# Substitutions in a minibinder against a YHS domain-containing protein

Target, a YHS domain-containing protein: MNMKKITMHVVALLITQISLAQVAPVDENNLAVGGYDVVAYFSGKATKGKAAVSVVHKGATYHFSSKENKAAFRKNPEAYLPQYGGYCAWGVAEKSSKFPVDPETFKVLDGKLYLFFNGPFNGSTFNSLEPWNANEAELLTKADNNWPKIR

Starting binder, 63 residues: MEKMSYKERQMFDFAIHMSADPKLKKEFKKIAENEKDPEYKRLYKKYFVYGEKYVEEQRRKKQ

Computed backbone of the complex, before any changes:
């Protein structure tokens, strides 16, 4: 076994893991997505998970609302992680910025989870899913182009 | 280090990105000043300061 090959594969694996969509905003306990069940979104509901039903994945803790959802996540975690590191898709598209998200404001599009800012902003309430829906195809392209540059 | 809730961690990350560009930093300052919701006004103002300090410290480390 070539020691240089092993070292190169480990470094490449670490770089690849850093480059993969990783949920970056976690709380002080490394809990991702405010404790919302990332699998449940794909059934059309924003659902708080339970601390007793959890998985640690790449240093972040994920809570699930059922053992079935936990099992689905363990089998293929990358299928359920929110795009753009769990930051606001509109913010990435329009501002090249990591806007905070409301875990209740989401969209599953073509099998991928997107989260959105929805809250007080600049003296009023801003729900970023609204302008996203108004121009989704263009904003999705812009967000996909912008995200690698700001990640 | 100060403990950060999920909302606060997201606000800090947002503030860092807004503070790295002078134009975005001016926009962020106005957002914080214009905000009427007491909780969000406090968060925007706090993390404007923290974001500014973080970006300045990173620039010093590159020198």
């Amino acid at each position: 076994m070539n020691m240089k090959k092993i070292t190169m594969h480990v470094v490449a694996l670490l770089i690849t893991q850093i480059s993969l969509a990783q949920v970056a905003p976690v709380d002080e306990n490394n809990l991702a997505v405010g404790g919302y069940d990332v699998v449940a979104y794909f059934s059309g509901k924003a659902t708080k998970g339970k601390a007793a039903v959890s998985v640690v994945h790449k240093g972040a803790t994920y809570h699930f609302s059922s053992k079935e959802n936990k099992a689905a996540f363990r089998k293929n975690p990358e299928a359920y992680l929110p795009q753009y590191g769990g930051y606001c898709a509109w913010g990435v598209a329009e501002k090249s910025s990591k806007f905070p998200v409301d875990p209740e404001t989401f969209k599953v599009l073509d099998g991928k989870l997107y989260l959105f800012f929805n809250g007080p902003f600049n003296g009023s309430t801003f729900n970023s899913l609204e302008p996203w829906n108004a121009n989704e195809a263009e904003l999705l392209t812009k967000a996909d182009n912008n995200w690698p540059k700001i990640r | 280090m100060e403990k950060m809730s999920y909302k606060e961690r997201q606000m800090f990350d947002f503030a860092i990105h807004m503070s790295a560009d002078p134009k975005l930093k001016k926009e962020f300052k106005k957002i914080a000043e214009n905000e009427k919701d007491p909780e969000y006004k406090r968060l925007y103002k706090k993390y404007f300061v923290y974001g500014e300090k973080y970006v300045e410290e990173q620039r010093r480390k590159k020198q």

The binder meets two main patches on the target. Its first helix lies against target loops bearing Pro25, Val33, Gly34, Tyr87 and the stretch from Lys98 to Pro103, while its N-terminal loop reaches target Glu28. Its second and third helices, with the loop between them, gather around target Pro120 to Gly123.

All structures and outcomes are computed predictions, and none is confirmed by experiment. Each mutant is made from and compared with the working design, the best binder up to that point.

## p.Gln10Leu and p.Phe14Val

In binder helix 1, Gln10 rests against target Pro25 and Pro100 and hydrogen-bonds to the Val101 backbone, while Phe14 covers target Lys98, Phe99 and Pro100. Carrying p.Gln10Leu and p.Phe14Val, the binder is predicted to be severely impaired in binding, and it cannot be placed reliably on the target. Leucine lacks the hydrogen-bonding amide and valine offers less surface than a phenyl ring, so either could be responsible.

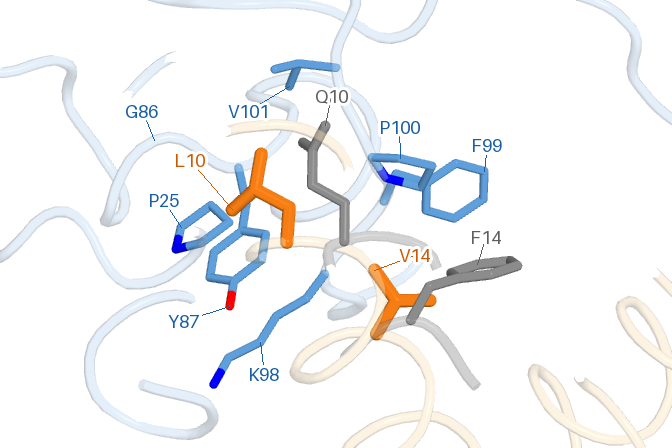
p.Gln10Leu and p.Phe14Val overlaid on the earlier pose near target Pro25 and Lys98 to Val101, with old side chains gray, new ones orange and target residues blue. Only one of the repeated predictions is pictured each time, with dashes for its possible hydrogen bonds; the text goes by what most predictions agree on, which may be fewer bonds.

## p.Lys26Glu and p.Lys30Asn

In binder helix 2, Lys26 has no lasting target contact and Lys30 only grazes target Asn122. For this binder, p.Lys26Glu with p.Lys30Asn is predicted to help binding, and both enter the working design. Glu26 and Asn30 touch no more than their predecessors, so the contacts do not explain the gain.

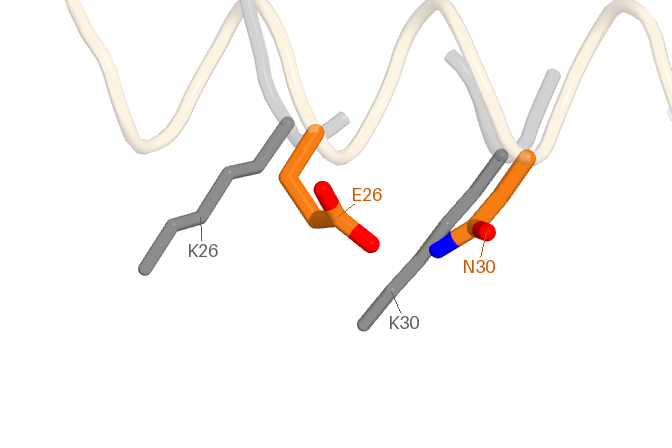
p.Lys26Glu and p.Lys30Asn, with no target residue near enough to draw.

## p.Lys3Glu

Lys3, in the binder's N-terminal loop, brushes target Glu28. Introducing p.Lys3Glu sharply lowers predicted affinity, and lysine is retained. Glu3 sits against target Glu28, the pose shifts, and binder Ile31 loses contact with target Asn122. Repulsion between the neighbouring carboxylates is the likely cause.

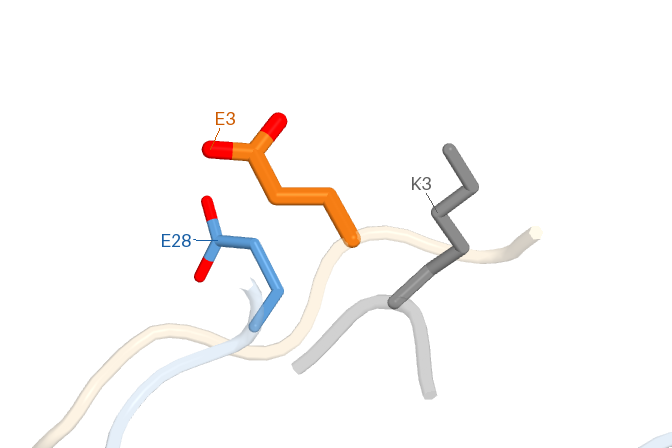
p.Lys3Glu beside target Glu28, with the old binder overlaid on the new pose.

## p.Ser5Arg

Binder Ser5 makes only glancing contact with target Asp27 and Glu28. The loop substitution p.Ser5Arg greatly weakens predicted binding and leaves no dependable pose. Although arginine complements those acids in charge, this position just before helix 1 may need a small residue, and serine often stabilizes the start of a helix.

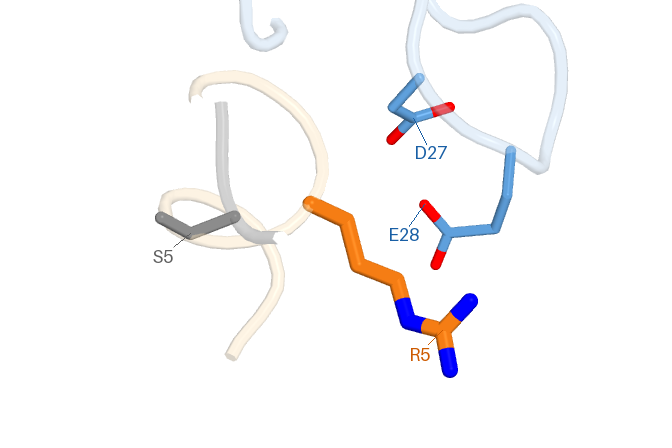
p.Ser5Arg beside target Asp27 and Glu28.

## p.Glu2Asp

Glu2, in the binder's N-terminal loop, has no regular partner on the target. Carrying p.Glu2Asp, the binder is essentially unchanged in predicted binding, and the working design keeps glutamate. Asp2 also stays clear of the target, which probably explains why a shorter side chain of the same charge matters so little.

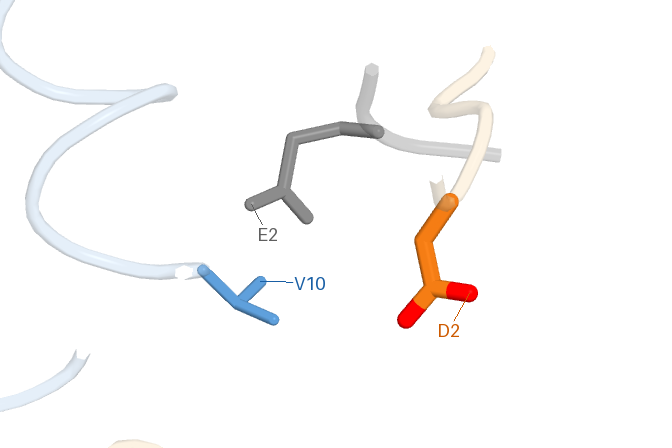
p.Glu2Asp, shown with target Val10.

## p.His17Leu and p.Ile31Leu

His17 in binder helix 1 leans on target Lys98, and Ile31 in helix 2 meets target Phe121 and Asn122. For this binder, p.His17Leu with p.Ile31Leu is predicted to hinder binding severely, and the mutant's placement is uncertain. One substitution removes a polar ring and the other moves a side-chain branch. Either might spoil the fit, but their effects cannot be separated.

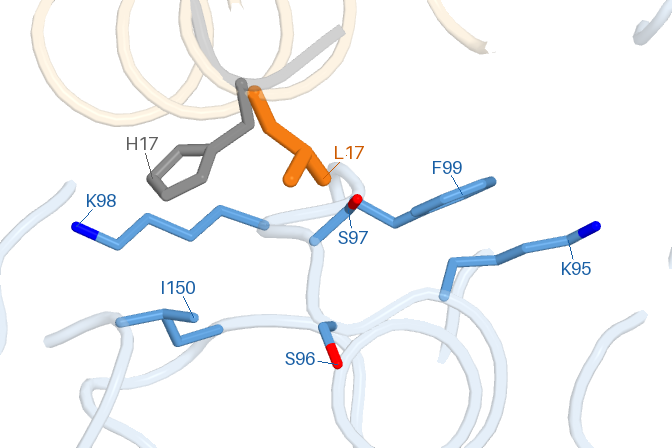
p.His17Leu overlaid on the earlier pose near target Lys95 to Phe99 and Ile150.

## p.Tyr6Trp and p.Asn34Lys

Tyr6 in binder helix 1 lies against target Pro25, Val33, Gly34 and Pro103, and Asn34 in helix 2 hydrogen-bonds to target Asn122. Introducing p.Tyr6Trp and p.Asn34Lys lowers predicted affinity, so neither is kept.

Trp6 adds contacts with target Val26 and Val101 and a hydrogen bond to the Pro25 backbone, whereas Lys34 touches target Asn122 without bonding to it. Binder Ile31 also parts from that asparagine, binder Glu35 loses its bond to target Gly123, and binder His17 exchanges target Lys98 for a bond to the Ser96 backbone. Loosening around target Asn122 may outweigh whatever the larger ring provides.

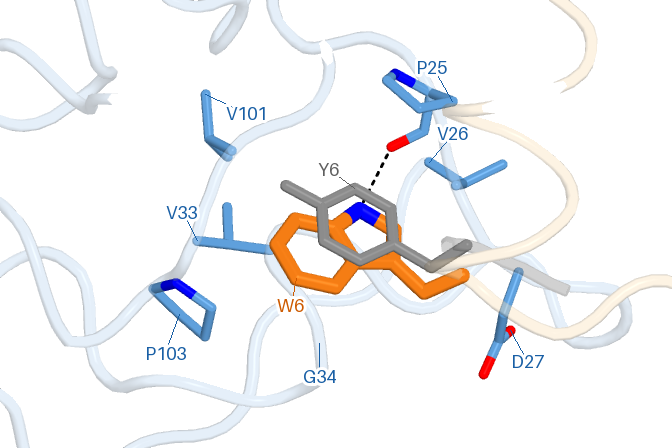
p.Tyr6Trp among target Pro25, Val26, Val33, Gly34, Val101 and Pro103.

## p.Gln10Arg and p.Glu35Asp

Binder Gln10 bonds to the target Val101 backbone, and Glu35, in the loop after helix 2, touches target Pro120 and bonds to the backbone of Phe121, Asn122 and Gly123. Carrying p.Gln10Arg and p.Glu35Asp, the binder is heavily impaired in modelled binding, with no trustworthy pose. Arginine may be too bulky for the space, or aspartate too short to reach the backbone.

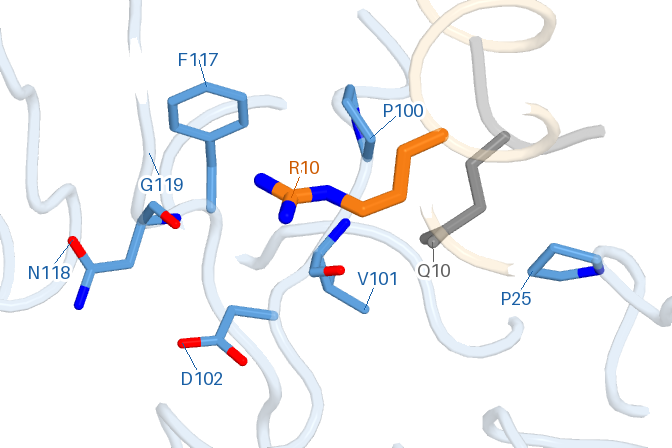
p.Gln10Arg overlaid on the earlier pose near target Pro25, Pro100, Val101 and Phe117.

## p.Phe14Ile and p.Asn34Ser

Binder Phe14 spans target Lys98 to Pro100, and binder Asn34 bonds to target Asn122. For this binder, p.Phe14Ile with p.Asn34Ser strongly hinders predicted binding, and no clear arrangement of the complex emerges. Branched isoleucine may be a poor stand-in for a flat ring, and serine may fall short of the target asparagine.

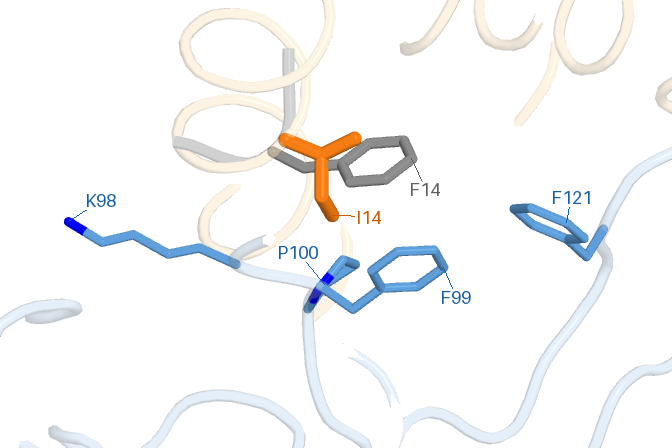
p.Phe14Ile overlaid on the earlier pose near target Lys98, Phe99, Pro100 and Phe121.

## p.Glu2Asp and p.Tyr40His

Binder Glu2 lies outside the interface, while Tyr40 in helix 3 rests on target Pro120. Introducing p.Glu2Asp and p.Tyr40His greatly lowers computed affinity and leaves the pose unresolved. Because p.Glu2Asp alone is neutral in the same background, the loss points to p.Tyr40His. Proline packs well against aromatic faces, and the smaller, more polar imidazole probably offers a poorer one.

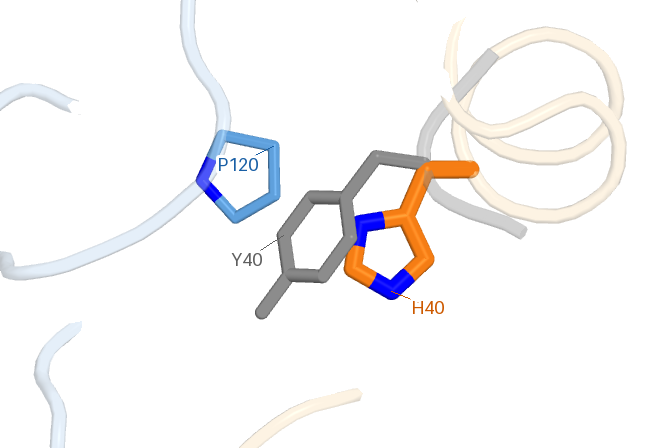
p.Tyr40His overlaid on the earlier pose beside target Pro120.

## p.Asp37His and p.Tyr50Glu

Asp37, in the binder loop before helix 3, touches target Pro120, while Tyr50 within that helix makes no persistent target contact. The paired substitutions p.Asp37His and p.Tyr50Glu strengthen predicted binding, and both join the working design. His37 still touches target Pro120, the pose shifts, and binder His17 gains a hydrogen bond to the target Ser96 backbone. A ring may suit the proline better than a carboxylate does, although neither substitution can be credited alone.

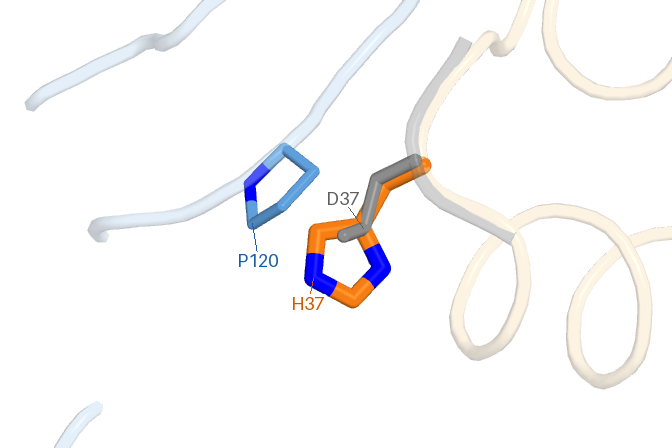
p.Asp37His beside target Pro120.

## p.Leu24His and p.Tyr44Ile

Leu24 in binder helix 2 skims target Ser97, and Tyr44 in helix 3 hydrogen-bonds to the target Pro120 backbone. Carrying p.Leu24His and p.Tyr44Ile, the binder is expected to bind far more weakly, and its position cannot be assigned with confidence. Loss of the tyrosine hydroxyl is a plausible cause, though a polar ring at position 24 could also disturb packing.

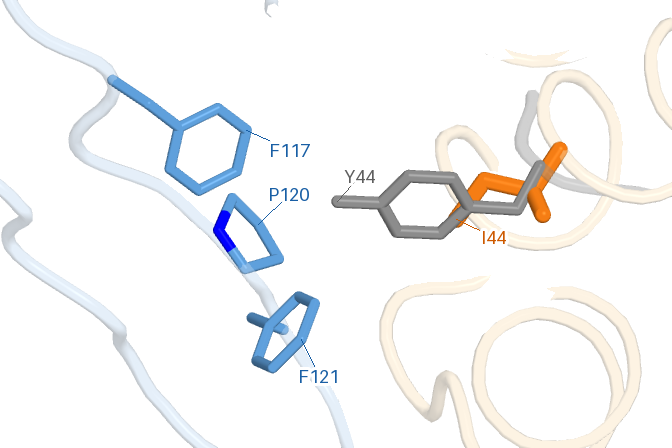
p.Tyr44Ile near target Phe117, Pro120 and Phe121.

## p.Glu35Gln

Binder Glu35 lies against target Pro120 and hydrogen-bonds to the backbone from Phe121 to Gly123. For this binder, p.Glu35Gln is predicted to hinder binding drastically, leaving no reliable pose. Glutamine has similar reach but replaces a charged acceptor oxygen with a donor group. Together with the earlier aspartate mutant, this suggests that the target backbone needs a carboxylate, possibly at the full length of glutamate.

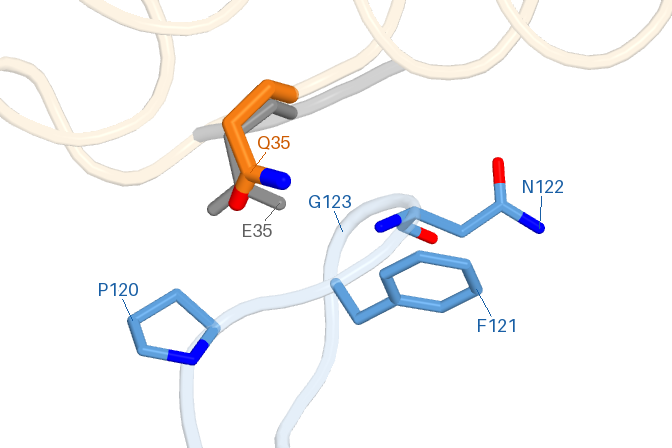
p.Glu35Gln overlaid on the earlier pose near target Pro120 to Gly123.

## p.Tyr40Asp and p.Tyr54Leu

In binder helix 3, Tyr40 contacts target Pro120 and Tyr54 has no stable target partner. Introducing p.Tyr40Asp and p.Tyr54Leu steeply lowers predicted affinity, and the complex is poorly defined. As with histidine at position 40, removing tyrosine from the proline is the likelier explanation, but an effect of Leu54 is not excluded.

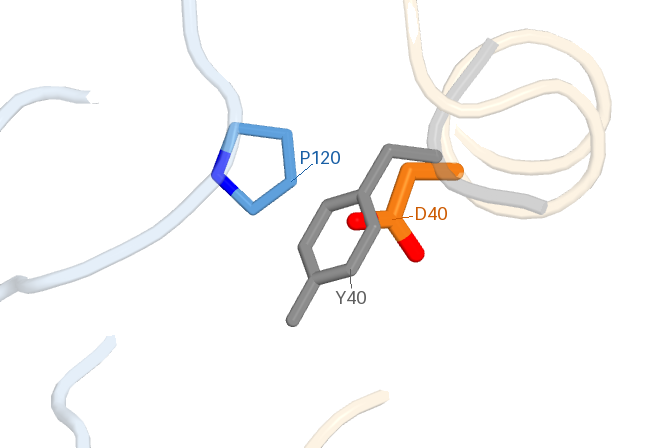
p.Tyr40Asp overlaid on the earlier pose beside target Pro120.

## p.Tyr6His

Binder Tyr6 covers target Pro25, Val33, Gly34 and Pro103. The helix 1 substitution p.Tyr6His greatly weakens modelled binding, and the mutant has no convincing placement. This target patch is largely nonpolar, so histidine is probably too small or too polar to cover it effectively.

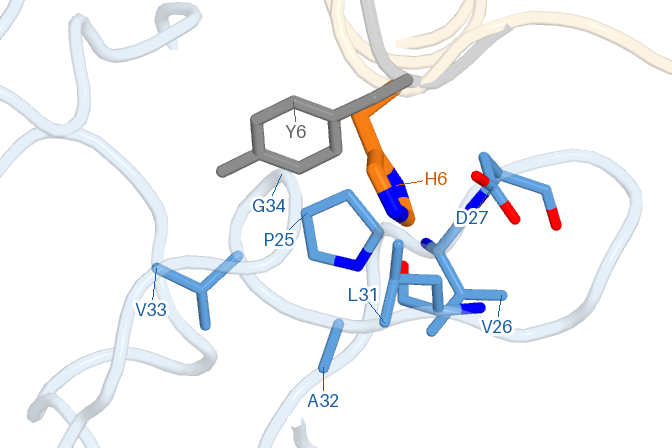
p.Tyr6His overlaid on the earlier pose near target Pro25, Asp27, Val33 and Gly34.

## p.Gln10Met and p.Lys45Glu

Binder Gln10 touches target Pro25 and Pro100 and bonds to the Val101 backbone, while Lys45 in helix 3 makes no consistent target contact. Carrying p.Gln10Met and p.Lys45Glu, the binder is severely impaired in predicted binding, and its pose is uncertain. Methionine approximates glutamine in size but lacks the amide. The leucine, arginine and methionine mutants all fit a need for that group, although each carries a second substitution.

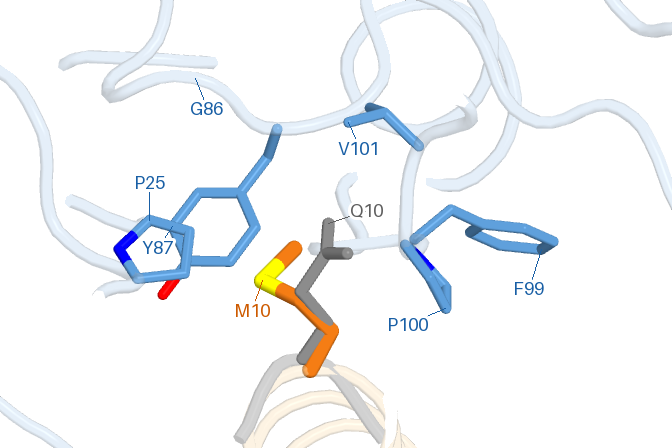
p.Gln10Met overlaid on the earlier pose near target Pro25, Tyr87, Pro100 and Val101.

## p.Asp13Ala and p.Phe14Ile

In binder helix 1, Asp13 hydrogen-bonds to target Tyr87 and Phe14 lies across target Lys98 to Pro100. For this binder, p.Asp13Ala with p.Phe14Ile greatly hinders computed binding, and no firm pose results. Alanine cannot make the side-chain bond, but its share of the loss is unclear because every mutant lacking Phe14 fares very poorly.

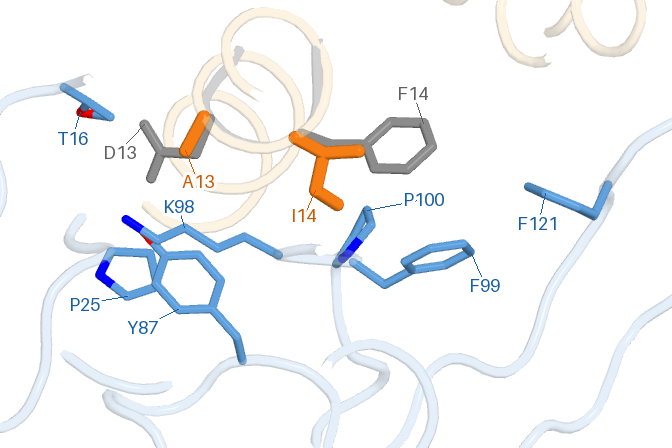
p.Asp13Ala and p.Phe14Ile overlaid on the earlier pose near target Tyr87 and Lys98 to Pro100.

## p.His17Ser

In the working design, His17 touches target Ser96, Ser97 and Ile150 and bonds to the Ser96 backbone. Introducing p.His17Ser greatly raises predicted affinity, and the mutant becomes the working design.

Ser17 sits against target Ser97 and Lys98 and hydrogen-bonds to the Lys98 backbone. Elsewhere, binder Glu27 gains a salt bridge with target Lys95, and binder Tyr6 trades target Pro103 for Asp27. The small hydroxyl side chain probably lets this target loop settle closer while still supplying a hydrogen bond, which the leucine tried earlier cannot do.

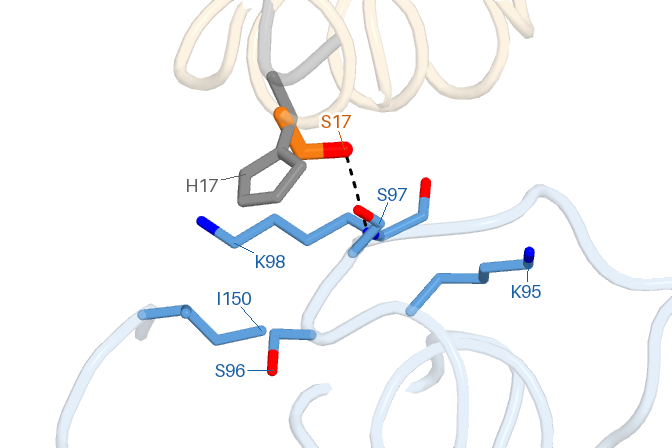
p.His17Ser near target Lys95 to Lys98 and Ile150.

## p.Tyr6Trp

Binder Tyr6 now meets target Pro25, Asp27, Val33 and Gly34. The aromatic substitution p.Tyr6Trp leaves predicted binding about as it is, and tyrosine stays. Trp6 keeps those partners, adds target Val26, Val101 and Pro103, and bonds to the Pro25 backbone. The extra contacts bring no evident benefit, perhaps because tyrosine already covers enough of the patch. The result also implicates p.Asn34Lys in the earlier tryptophan mutant's loss, although the backgrounds differ.

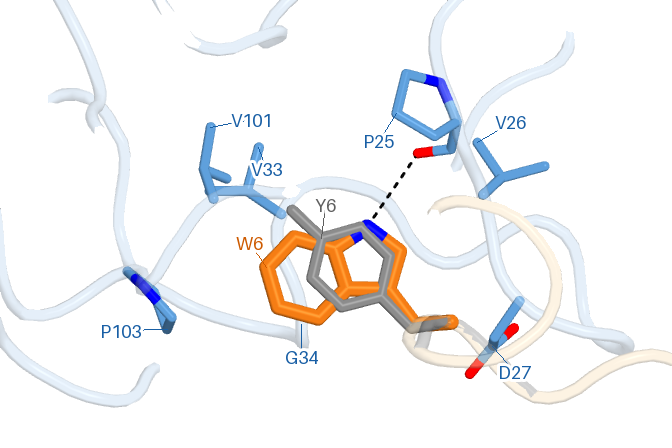
p.Tyr6Trp among target Pro25 to Asp27, Val33, Gly34, Val101 and Pro103.

## The resulting design

The best design overall carries p.His17Ser, p.Lys26Glu, p.Lys30Asn, p.Asp37His and p.Tyr50Glu. It is predicted to bind far better than the starting binder, and its interface is modelled with confidence.

Final binder: MEKMSYKERQMFDFAISMSADPKLKEEFKNIAENEKHPEYKRLYKKYFVEGEKYVEEQRRKKQ

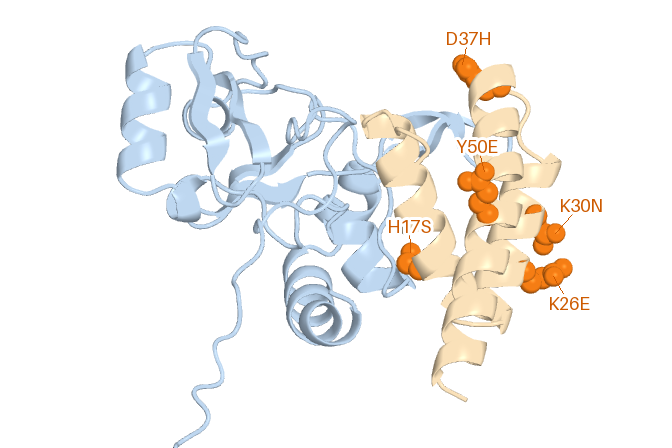
The final complex, with the target pale blue, the binder pale orange and side chains that differ from the start as orange spheres.

## What the target wants from a binder

Along binder helix 1, the predictions favor large aromatic residues interspersed with well-placed polar ones. Position 6 takes tyrosine or tryptophan over target Pro25, Val33 and Gly34, and position 17 does best with a small serine that bonds to the target Lys98 backbone. Paired substitutions support, less directly, keeping binder Gln10 for the target Val101 backbone and binder Phe14 for target Lys98 to Pro100. Binder Asp13 and Glu27 supply acidic partners for target Tyr87 and Lys95 respectively, though neither is tested alone.

At target Pro120 to Gly123, the predictions favor binder Glu35 as a charged acceptor for the backbone and Tyr40 as an aromatic face for the proline. Nonpolar Ile31 and the hydrogen-bonding Asn34 and Tyr44 complete the binder's side of this patch and appear worth preserving.

The predictions disfavor histidine at binder positions 6 and 40, glutamine at 35, arginine at 5, and an acid at 3 facing target Glu28. Substitutions that remove the amide at position 10 or the ring at position 14 are also best avoided.